# A nanobody against a signal recognition particle protein

Our starting design was a nanobody that sat across several helices of its target, a sequence annotated as signal recognition particle from the Rhizobium/Agrobacterium group, possibly a single domain. The structures were modeled, so every effect on binding should be read as a prediction.

Target: MKPTLILAPLLMFATAVYAAPDKVSGQIAVQLGTVLAAEDFCGLTYDHKMIEAYIEKNVPADDMGFPSFLELMTSGRKAKQKRMTPSAKAAHCAQISRVAKANGFIR

Starting nanobody: EVQLVESGGGVVQPGGSLRLSCAASGFTLSDYVLYWYRQAAGIERELIASINPAGKTLYVDSVKGRFTISRDNSENTMYLQMNSLRAEDTGLYYCTAVDYWFDSDGQLRSNSYWGQGTLVTVSS

The predicted pose of the binder on its target:
Amino acid sequence: MKPTLILAPLLMFATAVYAAPDKVSGQIAVQLGTVLAAEDFCGLTYDHKMIEAYIEKNVPADDMGFPSFLELMTSGRKAKQKRMTPSAKAAHCAQISRVAKANGFIR
Amino acid sequence: EVQLVESGGGVVQPGGSLRLSCAASGFTLSDYVLYWYRQAAGIERELIASINPAGKTLYVDSVKGRFTISRDNSENTMYLQMNSLRAEDTGLYYCTAVDYWFDSDGQLRSNSYWGQGTLVTVSS
């Protein structure tokens, strides 16, 4: 019986594949989740089609973790909003409105 | 000044348990979404568990039911309780916190704070 070939070089080719959300997708989940959490908080009404288009454009279709990540970020930001003073809320909502308008979520 | 420091890694037999800690300094964890990642040798980091300020958690299927993420805001520390450890859980474990800000152009930006990692080895 002959020893089989050792293919040790292929093990070095198995580079780290980070199981983190795609760097872009992770950033998008934080950013969009922050904006989504502020919809009711800031008295805004977003265009649902524009939200869907934003996700389709910026998040790879095969990122199966993105919806759960977005929900996690959105709910976490809502909890943070409860602790804002009235002045902090006013400043935050002014900036959220600018971001939402720039992305077409509101007119 | 801003740091996340992982601790609690070590060598354990299959079926054993470890508790990892992630202590923050220079900022308050209570307002952040917190994550645990692991990286096996030659493999990209993978997210394994998350907890948000509301206490909501998310786990990947490979650790669900075995690992528990928690936070203690009074200690400014996050934990990962790892039970029923397997050889495939071997790797470097990182904690991270995600923040956001509005930049000078009015864009919403985000980034992560990362620890240096703590090594977990599961072997007989």
């Amino acid at each position: 019986m002959k020893p089989t070939l050792i293919l040790a070089p292929l093990l070095m080719f198995a580079t780290a594949v980070y199981a983190a959300p795609d760097k872009v997708s992770g950033q998008i989940a934080v950013q969009l989740g922050t904006v989504l959490a502020a919809e009711d908080f800031c008295g805004l009404t977003y265009d649902h089609k524009m939200i869907e288009a934003y996700i389709e454009k910026n998040v790879p279709a095969d990122d199966m973790g993105f919806p759960s990540f977005l929900e996690l970020m959105t709910s976490g930001r809502k909890a943070k909003q409860k602790r804002m003073t009235p002045s902090a809320k006013a400043a935050h909502c002014a900036q959220i409105s600018r971001v939402a308008k720039a992305n077409g979520f509101i007119r | 000044e801003v740091q996340l420091v992982e601790s609690g890694g070590g060598v354990v037999q299959p079926g054993g348990s470890l508790r990892l800690s992630c202590a923050a300094s220079g900022f308050t964890l209570s307002d952040y979404v917190l994550y645990w990642y692991r990286q096996a040798a030659g493999i990209e980091r993978e997210l394994i568990a998350s907890i948000n300020p509301a206490g909501k958690t998310l786990y990947v299927d490979s650790v669900k039911g075995r690992f528990t993420i928690s936070r203690d805001n009074s200690e400014n520390t996050m934990y990962l309780q790892m039970n029923s450890l397997r050889a495939e859980d071997t790797g470097l474990y990182y904690c991270t916190a995600v923040d956001y800000w509005f930049d000078s152009d009015g864009q919403l930006r985000s980034n992560s704070y990362w620890g240096q990692g703590t090594l977990v080895t599961v072997s007989s």

Numbering runs sequentially along each chain, without an antibody scheme. The nanobody's first two binding loops, CDR1 and CDR2, lay along target residues S68 to R83, with binder D31 forming a salt bridge to that arginine. In CDR3, Y100 rested against target T34 and R77, and F102 against target Q95, I96 and V99. Framework residue Y37 met the target's A20 and P21 loop.

## CDR3 and its neighbors

We begin with G106L, which was predicted to bind more tightly. Glycine had only grazed target R98 and V99, whereas leucine packed against both. The pose also shifted, and binder D99 gained salt bridges to target R77 and K80, so the benefit may have extended beyond the added hydrophobic surface. This became the incumbent, the design to beat.

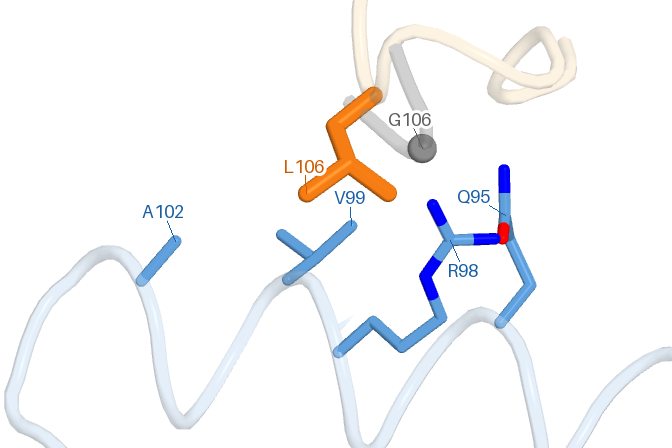
G106L near target R98 and V99, with the old side chain gray, the new one orange and target residues blue. In every panel, a dashed line is a polar contact in that particular model; the text counts only contacts that most of the models share.

Combining S50F, D99W and L106S was expected to reduce affinity greatly. The model could not place this variant reliably. It gave up D99's charge and the new leucine while adding bulk beside target L72, and any of these could have mattered.

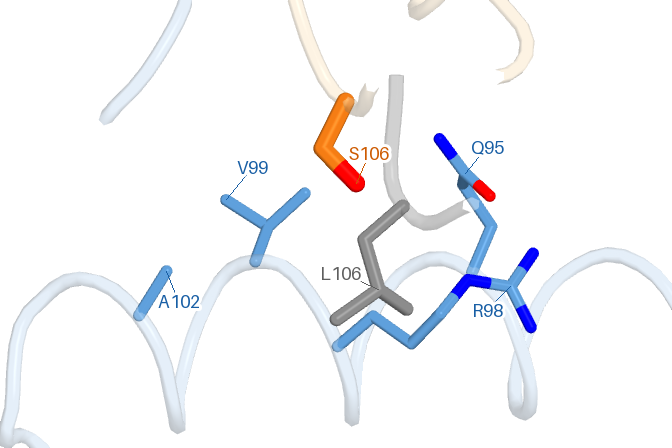
L106S beside target R98 and V99.

With D31E, Y100D and D103Y, the nanobody was predicted to bind far more weakly. The original residues had engaged target K80 and R83, V30 and R77, and Q95, respectively. No dependable pose emerged to show what went missing.

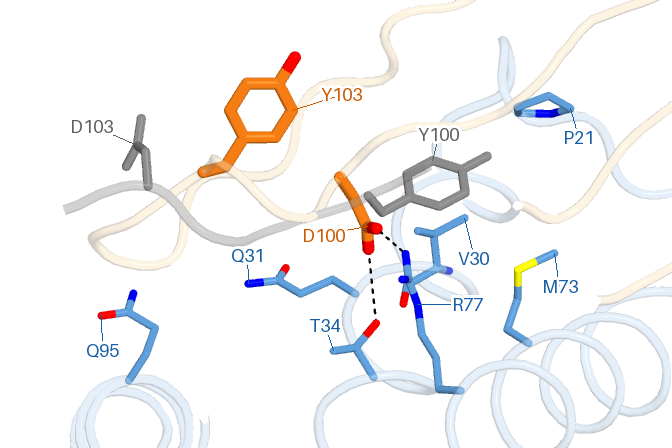
Y100D and D103Y with target V30, R77 and Q95.

## CDR2 and the far end of CDR3

The replacement P53L was expected to enhance affinity. Proline had rested on target G76; leucine reached target K80 instead, while binder D31 stopped packing there. The lysine's hydrocarbon stem plausibly suited a longer nonpolar partner. L53 joined L106 in the incumbent.

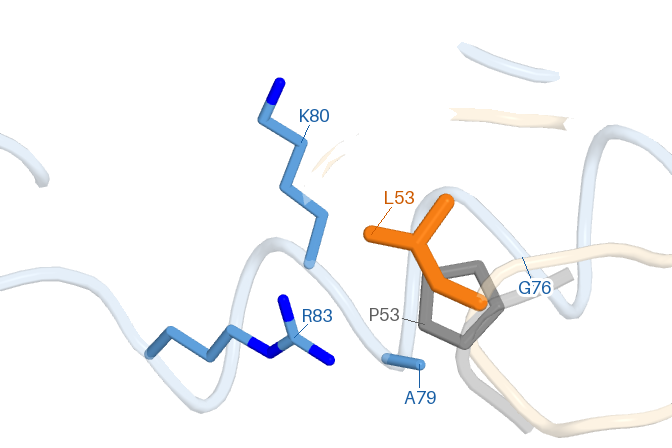
P53L near target G76 and K80.

Next came L106P, predicted to bind much more weakly. Leucine had covered target R98 and V99, but the proline variant had no trustworthy placement. Proline's short reach or its constraint on the loop backbone may have been responsible.

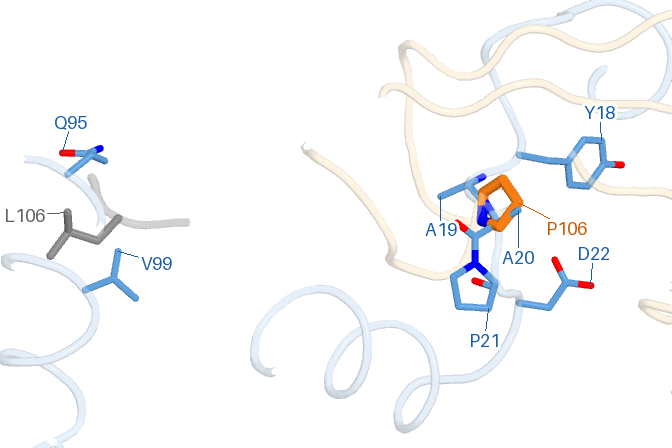
L106P, laid onto the earlier design's pose, with target Y18 to D22, Q95 and V99.

S110R was expected to leave affinity about unchanged. Serine had made no lasting contact, and arginine found a hydrogen bond to the backbone of target P21. Perhaps that bond only repaid the cost of ordering a flexible side chain. The incumbent kept serine.

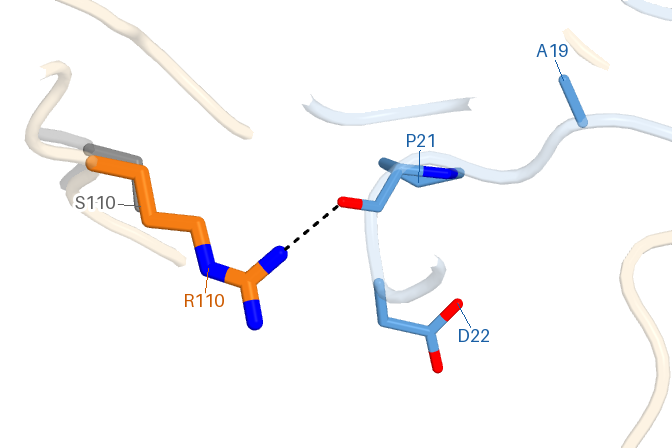
S110R beside target A19, P21 and D22.

## Around target V30 and R77

A round combining A54L, Y100I and L108I was predicted to bind far more weakly. Binder L54 firmed up a faint contact with target A79, and position 108 traded target V30 for V35. I100 still touched target V30, but in a shifted pose without Y100's backbone hydrogen bond to target R77. The individual effects could not be separated.

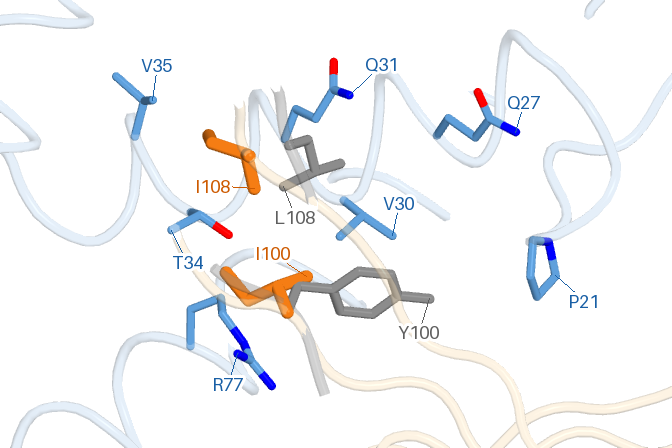
L108I and Y100I among target V30, Q31, T34 and V35.

L53Y was expected to reduce affinity. Tyrosine kept leucine's contact with target K80, added target G76 and hydrogen-bonded to target R77. Notice that the contacts looked richer, so they did not explain this result.

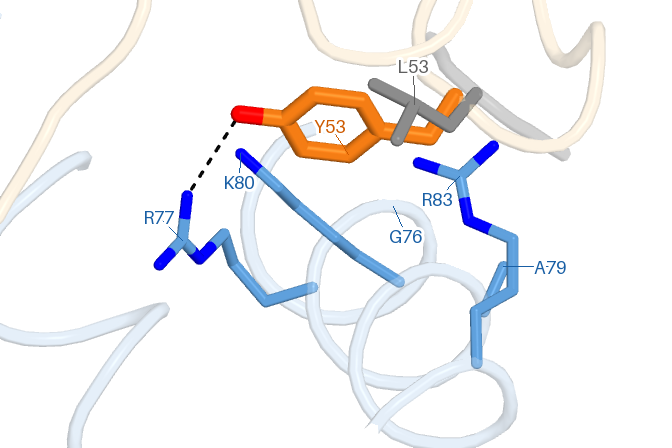
L53Y against target G76, R77 and K80.

Y100V was predicted to bind much more weakly. Valine leaned on target R77, losing tyrosine's backbone bond to it and the packing on target V30. Binder D99 also lost its salt bridges, suggesting that tyrosine helped position its neighbor.

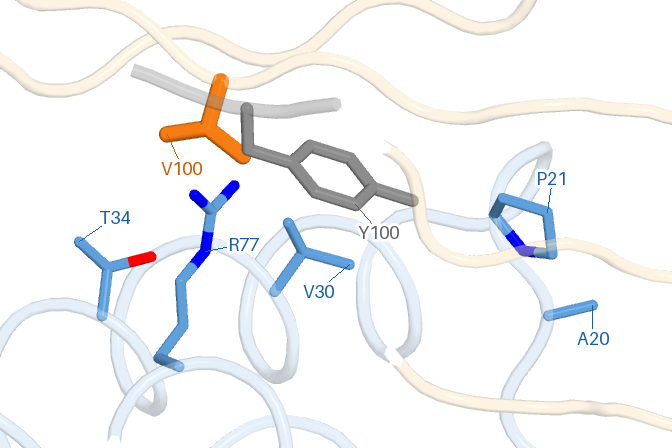
Y100V near target V30 and R77.

Y100H was expected to reduce affinity, though less severely. Histidine preserved the packing on target V30, but the pose moved and the backbone bond to target R77 disappeared. A smaller aromatic ring may have been a partial substitute.

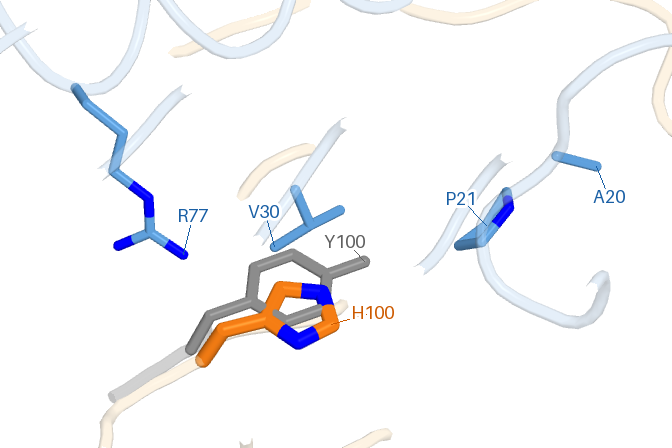
Y100H with target A20, P21, V30 and R77.

Together, L53F, Y100M and S104R were predicted to weaken binding greatly. Phenylalanine spread from target K80 onto G76 and R77, and methionine retained target V30. However, binder positions 100 and 104 lost their backbone bonds to target R77 and R98, which may have outweighed the extra packing.

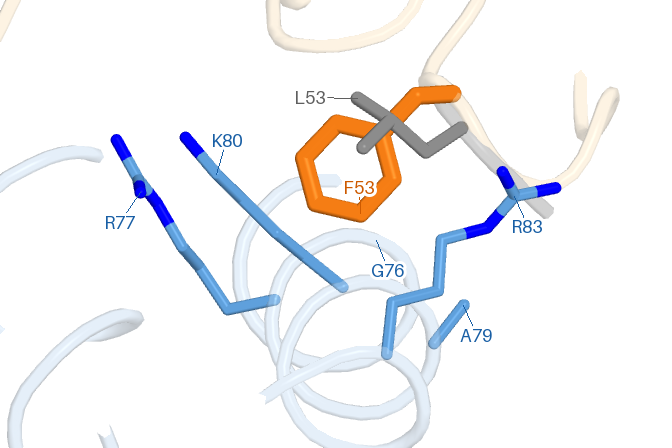
L53F beside target G76, R77 and K80.

The combination of L53E, S110A and S112E was expected to enhance affinity. E53 exchanged leucine's contact with target K80 for packing on target G76 and a salt bridge to target R77. Neither serine had held a steady contact; now A110 touched target Y18, while E112 packed on target Y18 and A19 and hydrogen-bonded to the backbone of target A19 and A20. Binder R45 also paired with target D22. Charge matching and a broader hold on the loop could both have helped, and all three replacements entered the incumbent.

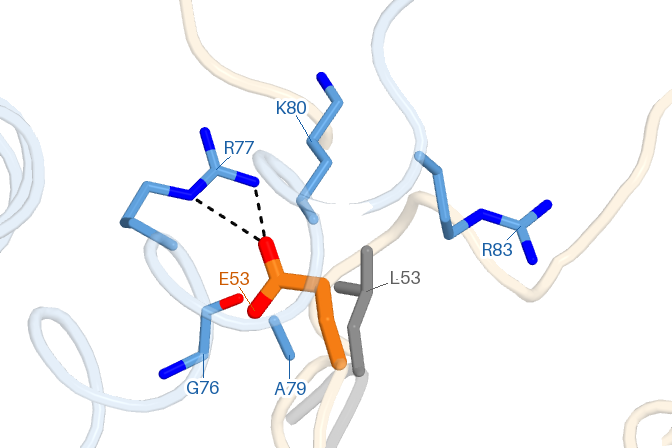
L53E near target G76, R77 and K80.

## CDR3 between the target's loop and helices

With E53P, Y100F and E112S, the design was predicted to bind far more weakly. Proline kept target G76 and added K80, but lost the salt bridge, and serine let go of the target loop. Phenylalanine retained only target V30, whereas the incumbent's tyrosine also reached target Y18, R77 and the backbone of A20. We could not blame the missing hydroxyl alone.

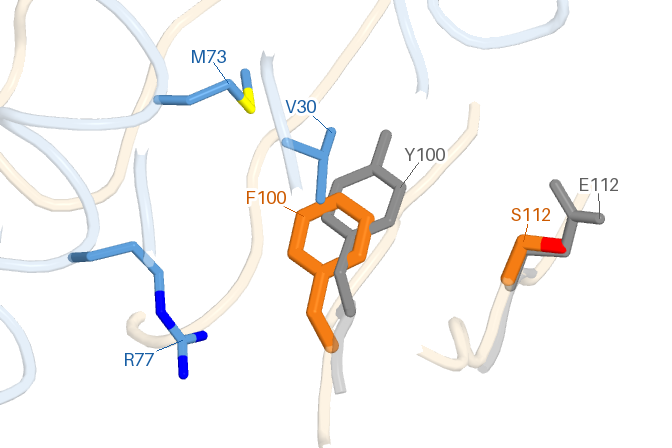
Y100F and E112S, with the old binder laid onto the new pose, near target V30, M73 and R77.

Y100G was expected to reduce affinity sharply. Glycine merely brushed target V30 and R77, and as the pose shifted, binder Y35 and Y37 left target A20. Removing the ring probably cost both packing and loop stiffness.

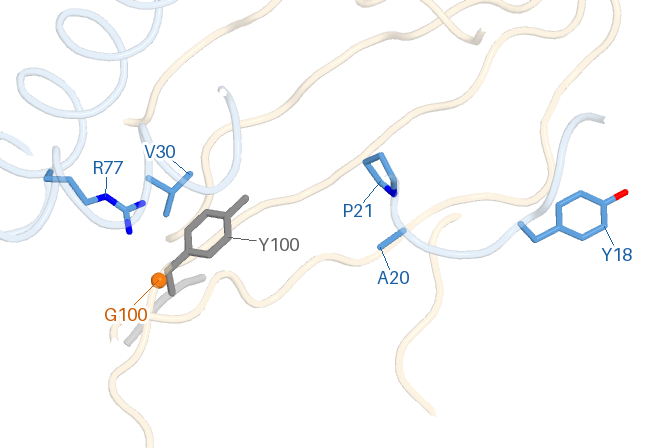
Y100G with target Y18, A20, V30 and R77.

The variant carrying S50R, D99N and F102R was predicted to bind much more weakly. R50 packed more fully on target F69 and L72, but neutral N99 offered only a hydrogen bond to target K80 in place of the salt bridges. F102 had nestled among target Q31, T34, V35, I96 and V99; arginine scarcely engaged this partly hydrophobic patch, plausibly a poor home for a charge.

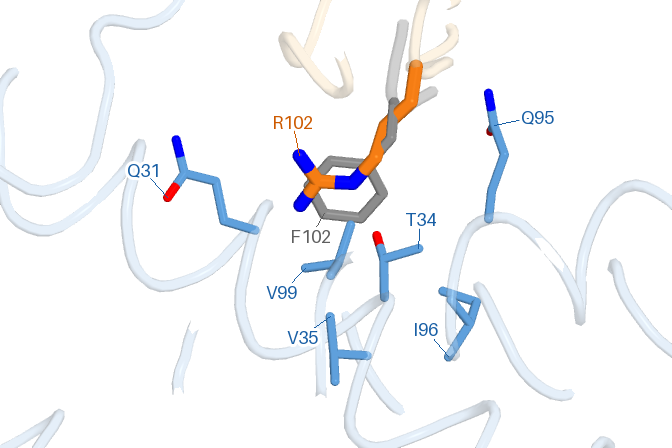
F102R among target Q31, V35, I96 and V99.

## CDR1 and the middle of the interface

Y35M was expected to reduce affinity. Methionine kept target F69 but lost target A20, and in the altered pose binder Y37 and Y100 lost that alanine too. Tyrosine may have served to span helix and loop.

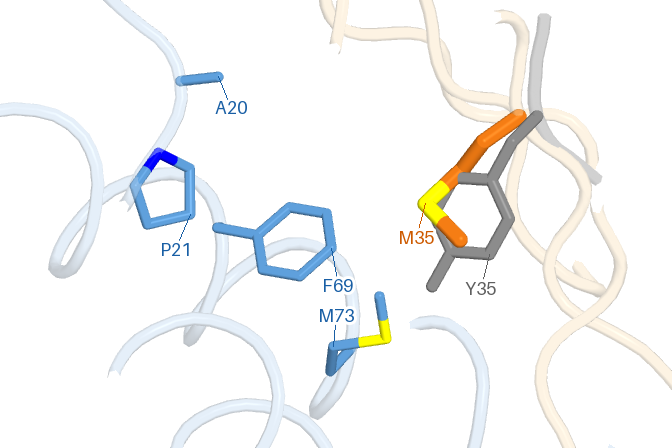
Y35M near target A20 and F69.

A round with S30Y, Y35F and N52T was predicted to bind far more weakly. Position 30 lost its faint touch on target R83, and F35 moved from target A20 and F69 to V30 as the pose changed. Threonine packed on target L72 and M73 without asparagine's hydrogen bonds to target L72 and S75. Those polar losses were one possible cause among several.

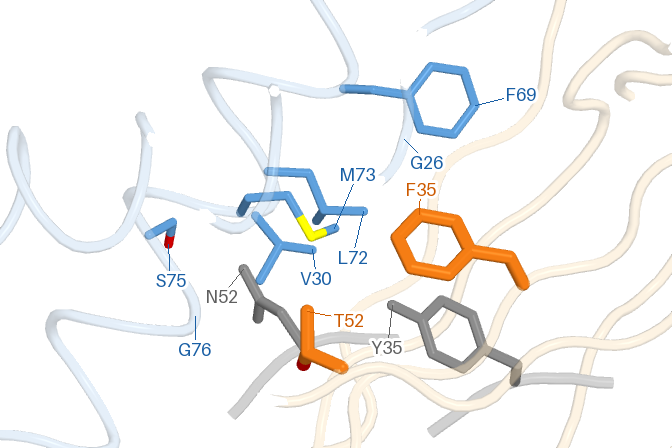
N52T and Y35F with target V30, F69, L72 and S75.

V33Q was expected to reduce affinity. Both side chains packed on target M73, although binder R45 lost its salt bridge to target D22. A polar amide may have suited the methionine less well than valine did.

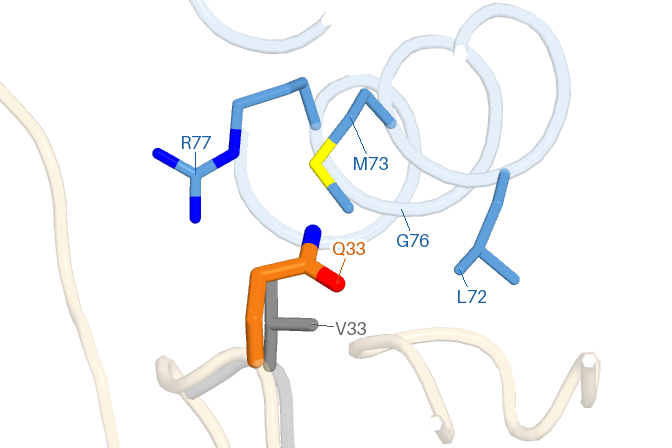
V33Q beside target L72 and M73.

Y100V, now made on the updated incumbent, was predicted to bind much more weakly. Valine held target V30 but lost target Y18 and the hydrogen bonds to target A20 and R77. The pose shifted, again suggesting that a small branched residue could not do tyrosine's job.

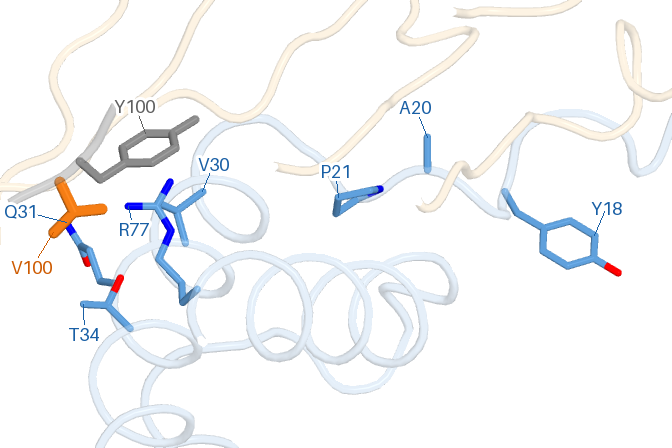
Y100V with target Y18, A20, V30 and R77.

## What this target wants

The best design overall carried P53E, G106L, S110A and S112E, and was predicted to bind far more tightly than the start, with a confidently modeled interface.

Final nanobody: EVQLVESGGGVVQPGGSLRLSCAASGFTLSDYVLYWYRQAAGIERELIASINEAGKTLYVDSVKGRFTISRDNSENTMYLQMNSLRAEDTGLYYCTAVDYWFDSDLQLRANEYWGQGTLVTVSS

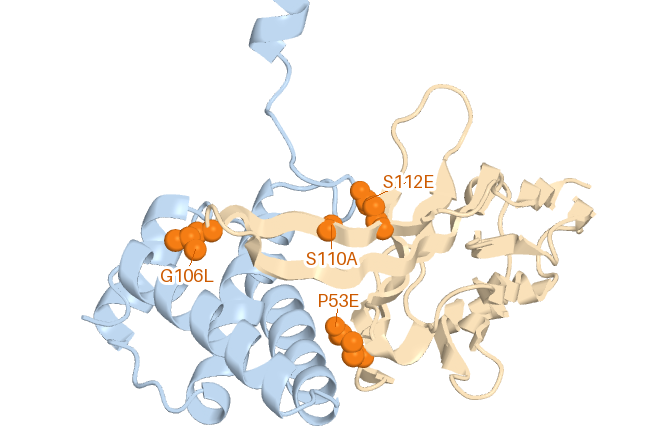
The final complex, with the target pale blue, the binder pale orange and side chains that differ from the start as orange spheres.

The predictions most consistently favored tyrosine at binder position 100, linking target V30 and R77 to the loop around A20. They also favored leucine at 106 against target R98 and V99, tyrosine at 35 between target A20 and F69, and nonpolar valine at 33 against target M73.

At binder position 53, leucine outranked proline and tyrosine. Glutamate there, facing target R77, was favored as part of a package with A110 and E112 along the target loop. Acidic D99, aromatic F102 and hydrogen-bonding N52 also looked worth keeping on the binder, although they were only ever replaced in combinations.

The predictions argued against shrinking binder Y100, putting proline at 106, or making position 33 polar. Above all, they disfavored gaining a new contact at the expense of the network that held the target's helices and loop at once.